# Mutating a minibinder against a Dyadobacter DUF91 protein

The target was a DUF91 domain-containing protein from Dyadobacter.

Target sequence: MSENCNPFDEAKFEICQEYADRRSIVSVKDERAKSEYIIDNTKRNLIVKLRVDNCLIKGSDKRKCDFLILDCSDKIAYFIELKGGDLGGATDQIISTVHMLAPRLKNFQFCCRIIQTQTNRTTQPKYIDKINSFLKEKHKINSQFKAANLIRIKSRQYTESI

Starting binder: QTEEESEFQFSLKVAIMKLLVIAIANLAEKMKREGATDKDRRRYASLKAAFLEVGKELGLGPEAKEILEEIKEDFQ

Computed backbone of the complex, before any changes:
Amino acid sequence: MSENCNPFDEAKFEICQEYADRRSIVSVKDERAKSEYIIDNTKRNLIVKLRVDNCLIKGSDKRKCDFLILDCSDKIAYFIELKGGDLGGATDQIISTVHMLAPRLKNFQFCCRIIQTQTNRTTQPKYIDKINSFLKEKHKINSQFKAANLIRIKSRQYTESI
Amino acid sequence: QTEEESEFQFSLKVAIMKLLVIAIANLAEKMKREGATDKDRRRYASLKAAFLEVGKELGLGPEAKEILEEIKEDFQ
């Protein structure tokens, strides 16, 4: 028996949880269906889908991403932003969301996913690769320890298998 | 608990550092492509300061500076 790992258990947040189950396909879509992030849940991990925007975090004055996906089996929190080409805005929204929600997610590794409708030439993995390389050299941290906090930016639709 | 919180804080700072470098590179490219506004210049300076600070907190002060110089070279 798997346990729901959703740390947002106040009554006001009940509506924010769309589901908590072991479904084979986890899908997060823009409401207008222009972009989509998919997890192919081959391990059948327990997945909780939470609406962040206008739910976990309210107020038009606060930057926030769209959805939070919790993998309760592997303890990974996915911060999902479905964005139509404004990469700077998307990163601000995720940073703000992570700062506000991280105190409740201390036992999770963080993953961030930005799904865009257009290809962006400024997304260069080399700077991320340099940070990872420096972390490995300076702190003797193997890449597996920090794999879950990778930032992925993909065009229109992206599917990952877990 | 102190070790657990230390690992959490380290992981959080790593995630923030990576998000900041993406934002910095994106803004640098935009400024090269479209010209820099006063707002762009202030935002760019603010992002670089935050990136250097989190880099320093992770023991990567000189390395963070090196990455910023590379971004400058790539988009000047």

All structures and outcomes here were predicted by a model, and none was measured in an experiment.

Variant 1. K18H in the binder's first helix and I71V in its third gave a predicted gain over the starting design. H18 kept the lysine's contacts with target I128, I131 and N132, and also reached A148 and hydrogen-bonded to N149. V71 met target Y127 as the isoleucine had. A compact polar ring may suit this partly greasy site, though neither mutation was tested alone. This became the reference.

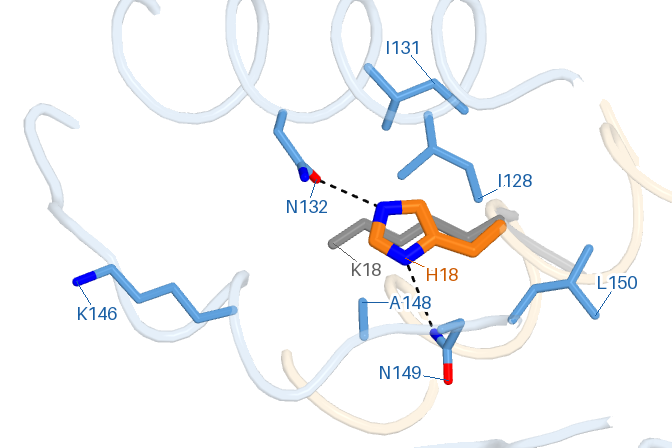
K18H near target I128, I131, N132 and N149, with the old side chain in gray, the new one in orange and the target's residues in blue. Throughout, dashed lines are the polar contacts of just the one model drawn; some don't hold up in repeat predictions, and the text doesn't count them.

Variant 2. With I16Q and F75M, the design was a poorer predicted binder. I16, in helix 1, had rested against target I95, whereas the glutamine only grazed H99. Position 75 was marginal to target Y127 with either side chain, so the missing hydrophobic contact at 16 seemed the likelier cause.

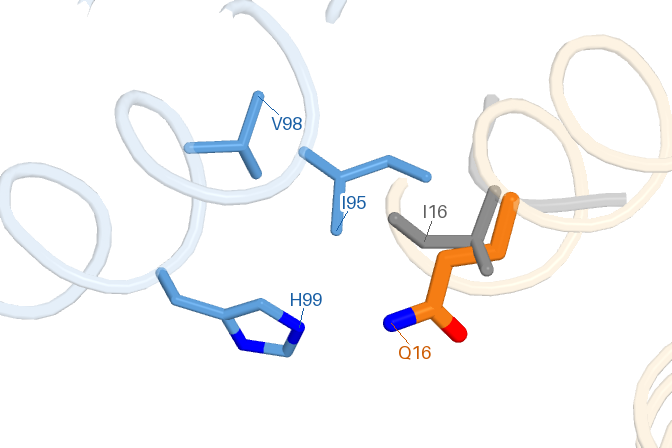
I16Q with target I95, V98 and H99.

Variant 3. F8Y, early in helix 1, made a better predicted binder. The ring stayed against target A102, L105, K106 and F110, and the tyrosine added a hydrogen bond to the backbone of A102. Its hydroxyl apparently found a partner without disturbing the packing. The reference now included Y8.

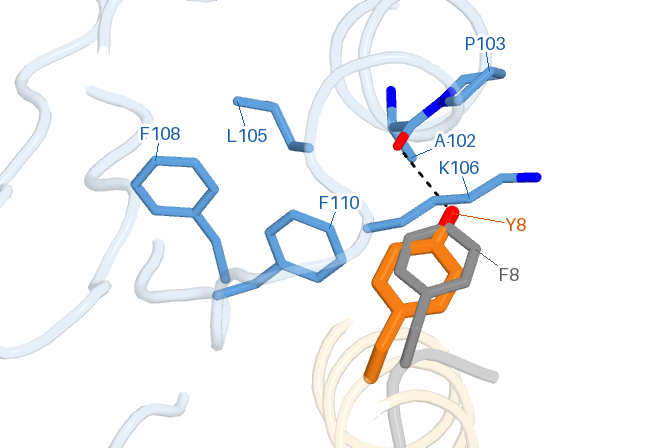
F8Y among target A102, L105, K106 and F110.

Variant 4. G59E and D74G left predicted binding about level, and neither was kept. E59, in a binder loop, settled against target K138 and H139, where the glycine had made little contact. Removing D74 cost a salt bridge to target K126 and a hydrogen bond to Y127. The changes may have offset each other, or both may have mattered little.

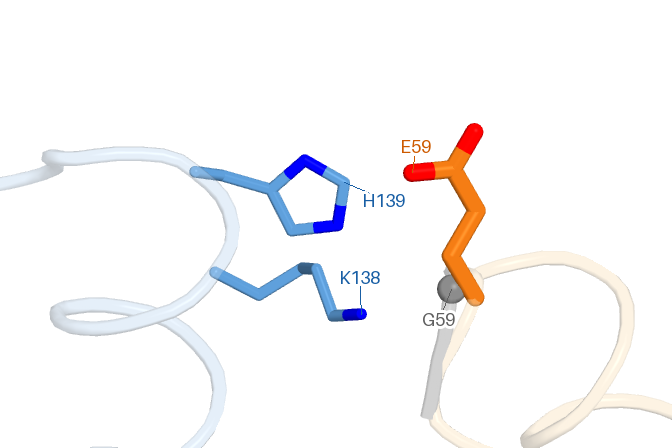
G59E beside target K138 and H139.

Variant 5. A25H with F51V brought a large predicted loss. H25 touched target Y127 just as the alanine had, but the valine in helix 2 no longer reached target I131 as F51 did. Removing that large ring could have weakened both the interface and the binder's own core, though the histidine may have shared the blame.

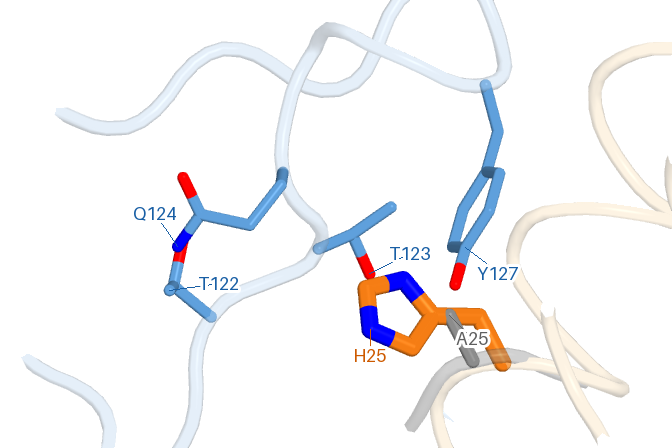
A25H near target T122, Q124 and Y127.

Variant 6. Combining L12V, A25Y and R43N produced a poorer predicted binder. The shorter V12 held on to target F110 but lost A102, and N43, in helix 2, gave up the arginine's salt bridge to target D92. Y25 added target P125 to its contact with Y127, which was evidently not enough to compensate.

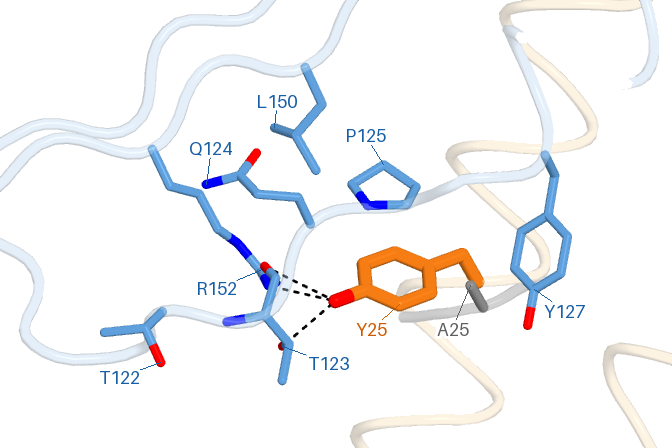
A25Y near target Q124, P125 and Y127.

Variant 7. Y8E made little predicted difference and was not adopted. The glutamate left target A102, L105 and F110 to lie along the K106 and N107 loop, hydrogen-bonding to the backbone of N107. Binder L12 also picked up target V98. These new contacts may have made up for the ring.

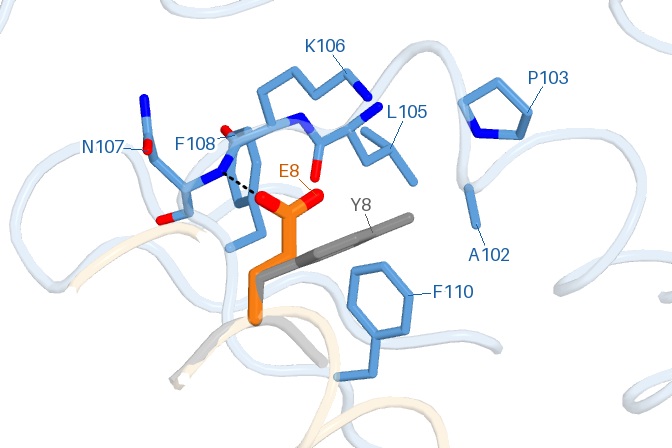
Y8E with target A102, K106, N107 and F110.

Variant 8. E4Q, Y8Q and F10L, all in helix 1, were roughly neutral in the prediction, so the reference stood. Position 4 stayed peripheral, and Q8 retained only target K106. L10 kept target I141 but lost L135, H139 and F145. The contacts did not explain why so much packing could go at so little cost.

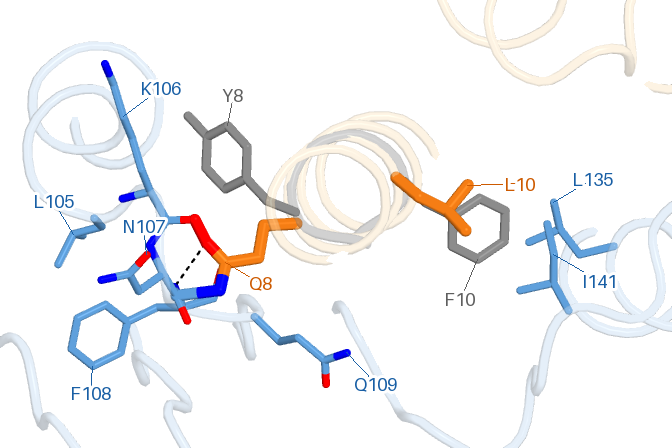
Y8Q and F10L with target K106, N107, L135 and I141.

Variant 9. V21R and N26K made a far poorer predicted binder, which the model could not place on the target with confidence. In the reference, V21 lay against target Y127 and I131, and N26 against L87. Long, positively charged side chains probably fitted badly on these largely hydrophobic surfaces, and either could have been responsible.

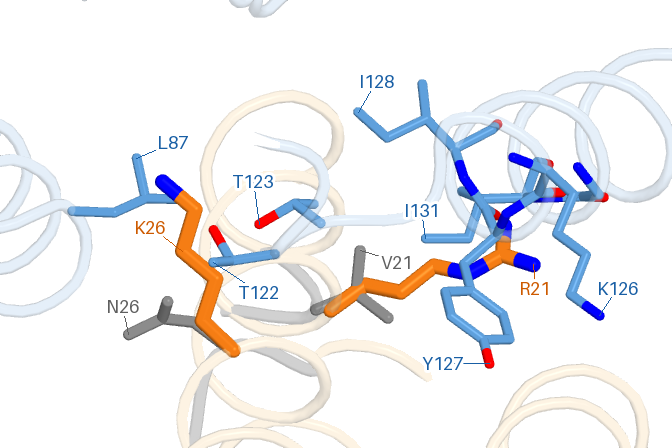
V21R and N26K, laid onto the earlier design's pose, near target L87, Y127 and I131.

Variant 10. M17E alone caused a large predicted loss. Both side chains touched target I131 from the middle of helix 1, so the explanation probably lay in chemistry. Methionine offers isoleucine a nonpolar surface, while glutamate is costly to shield from water without a partner for its charge.

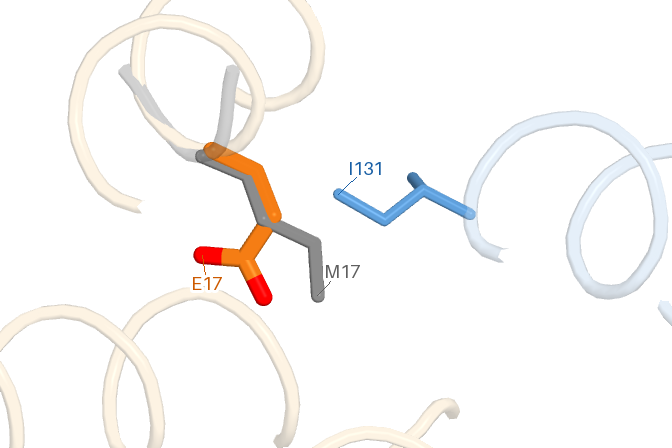
M17E next to target I131.

Variant 11. A predicted loss followed from E29W, R43A and F75D. W29 leaned on target R121 as the glutamate had, and D75 exchanged the phenylalanine's contact with target Y127 for a salt bridge to R121. A43 could not pair with target D92. As in variant 6, that salt bridge vanished in a losing design, which suggested its value without isolating it.

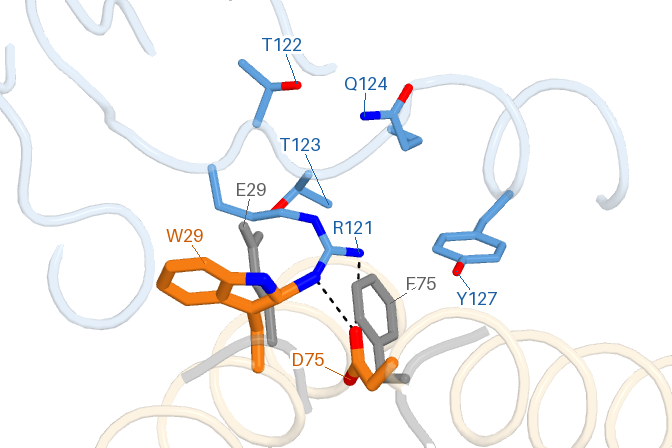
E29W and F75D near target R121 and Y127.

Variant 12. E7Q and A25V scarcely moved predicted binding and were not carried forward. Position 7 had no lasting contact with the target before or after. V25 stayed on target Y127 and added Q124, so a slightly larger nonpolar side chain seemed to be tolerated there, with no evident benefit.

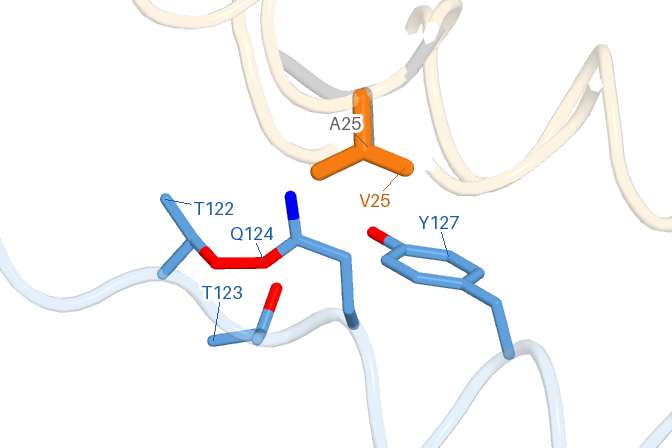
A25V beside target Q124 and Y127.

Variant 13. E63L, in helix 3, yielded a poorer predicted binder. The leucine kept target F134 and added K130, but could not form the glutamate's salt bridge to K138. Binder V21, L60 and I67 also lost contacts. This lysine-rich edge of the target seemed to prefer an acid to extra hydrophobic surface.

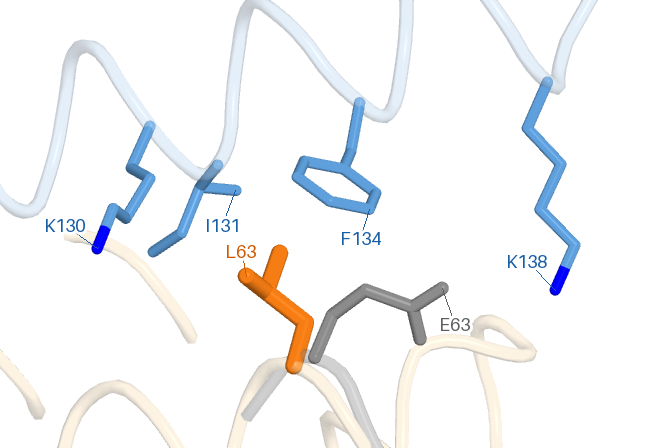
E63L among target K130, F134 and K138.

Variant 14. L19W led to a large predicted loss, with no reliable bound arrangement. L19 had reached from helix 1 to target I94, I95 and C112, where a helix meets a strand. Tryptophan is hydrophobic too, so its bulk was the likely problem in this recess.

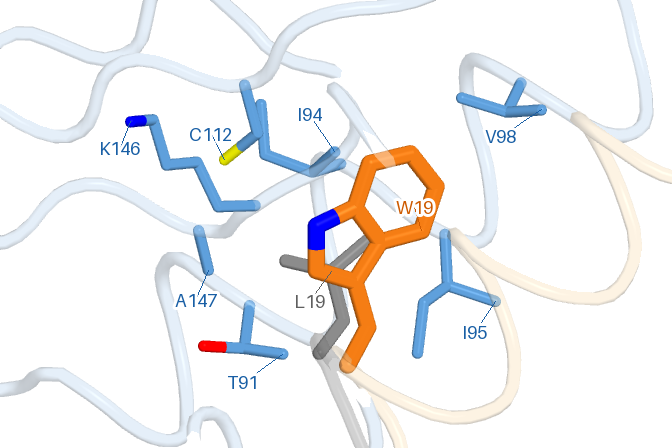
L19W with target T91, I94, I95 and C112.

Variant 15. V14T, A15L and N26H together made a better predicted binder. T14 preserved the valine's contact with target L135. Where A15 had only brushed the target's strand, L15 sat against C111 and C112, and H26 kept target L87 while adding a hydrogen bond to D86. Both additions plausibly helped, but their shares could not be separated. All three mutations entered the reference.

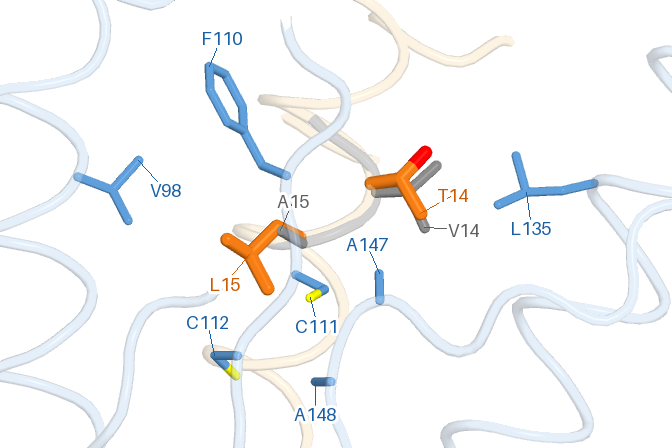
A15L and V14T near target C111, C112 and L135.

Variant 16. A25T and H26M came out as a predicted loss. T25 met target Y127 as the alanine had. M26 kept target L87 and reached R121, but lost the hydrogen bond to D86. That fitted a preference for a hydrogen-bonding ring at 26, although the threonine may also have contributed.

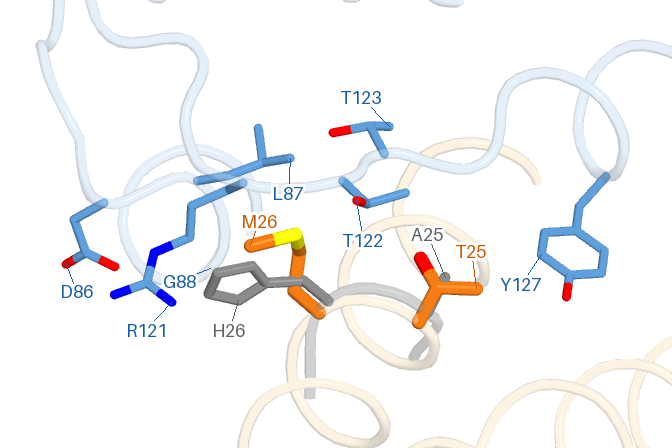
H26M and A25T with target D86, L87, R121 and Y127.

Variant 17. Y8I gave a poorer predicted binder. The isoleucine touched target N107 and F108, abandoning A102, K106, F110 and the backbone hydrogen bond. Glutamate and glutamine had been tolerated here in an earlier reference, so losing the ring was probably not the whole story. Unlike them, isoleucine was nonpolar and did not stay with K106.

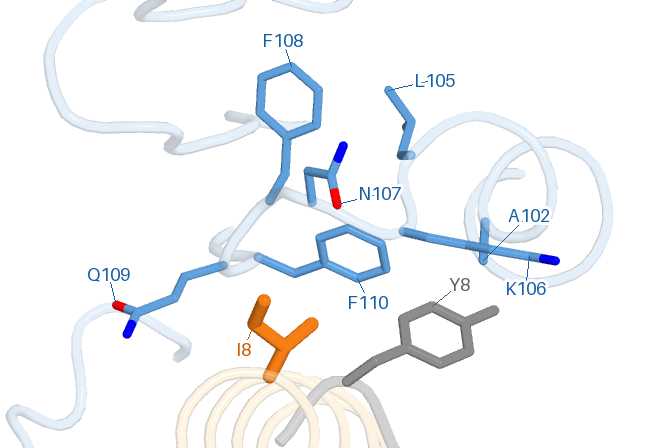
Y8I near target A102, K106, N107 and F108.

Variant 18. The predicted loss from I16A, L19F and L58Y was large. A16 lost target I95, while F19 kept T91, I94 and I95 and extended to I114. Y58, in helix 2, repeated the leucine's contacts with target L135 and H139. The binder moved on the target, and its S11 lost a hydrogen bond to the backbone of F110. Crowding at 19 and a gap at 16 would fit variants 14 and 2, though neither was isolated here.

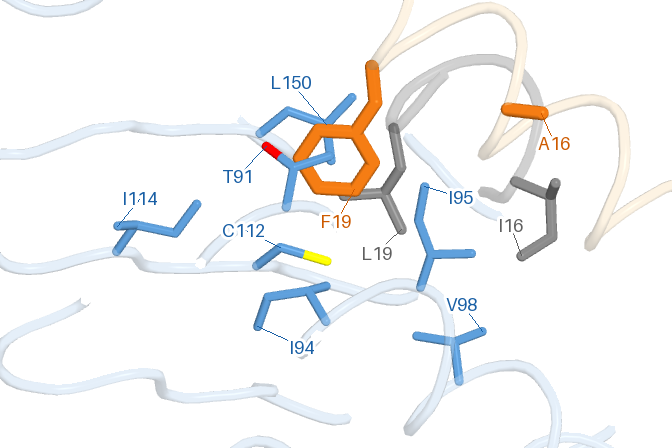
L19F and I16A with target T91, I94, I95 and I114.

The best design was variant 15, carrying F8Y, V14T, A15L, K18H, N26H and I71V. It was a far better predicted binder than the starting design, with a confidently modelled interface.

Final binder: QTEEESEYQFSLKTLIMHLLVIAIAHLAEKMKREGATDKDRRRYASLKAAFLEVGKELGLGPEAKEILEEVKEDFQ

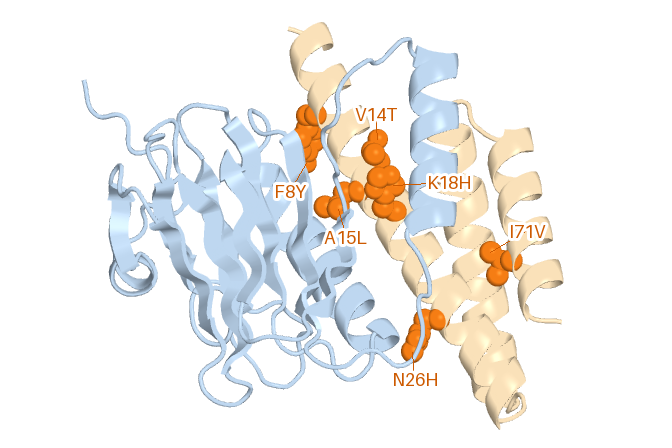
The whole final complex, with the target in pale blue, the binder in pale orange and the side chains that differ from the start as orange spheres.

Against this target, the predictions favor a long first helix with closely fitted hydrophobic side chains: binder L15 on target C111 and C112, I16 and L19 around target I95, and M17 and V21 on target I131, backed by binder F51. The clearest things to avoid are an acid at binder position 17 and a large aromatic at 19. Designs with positive charges at 21 and 26, or smaller side chains at 16 or 51, also fared poorly, though always with more than one mutation.

Around that core, the predictions favor rings that can also hydrogen-bond: binder Y8 to the backbone of target A102, H18 to target N132 and H26 to target D86. Position 8 also tolerated glutamate or glutamine but suffered with isoleucine, and position 25 looked safest as alanine or valine. At the rim, they favor keeping binder E63 paired with target K138 and, less certainly, binder R43 with target D92.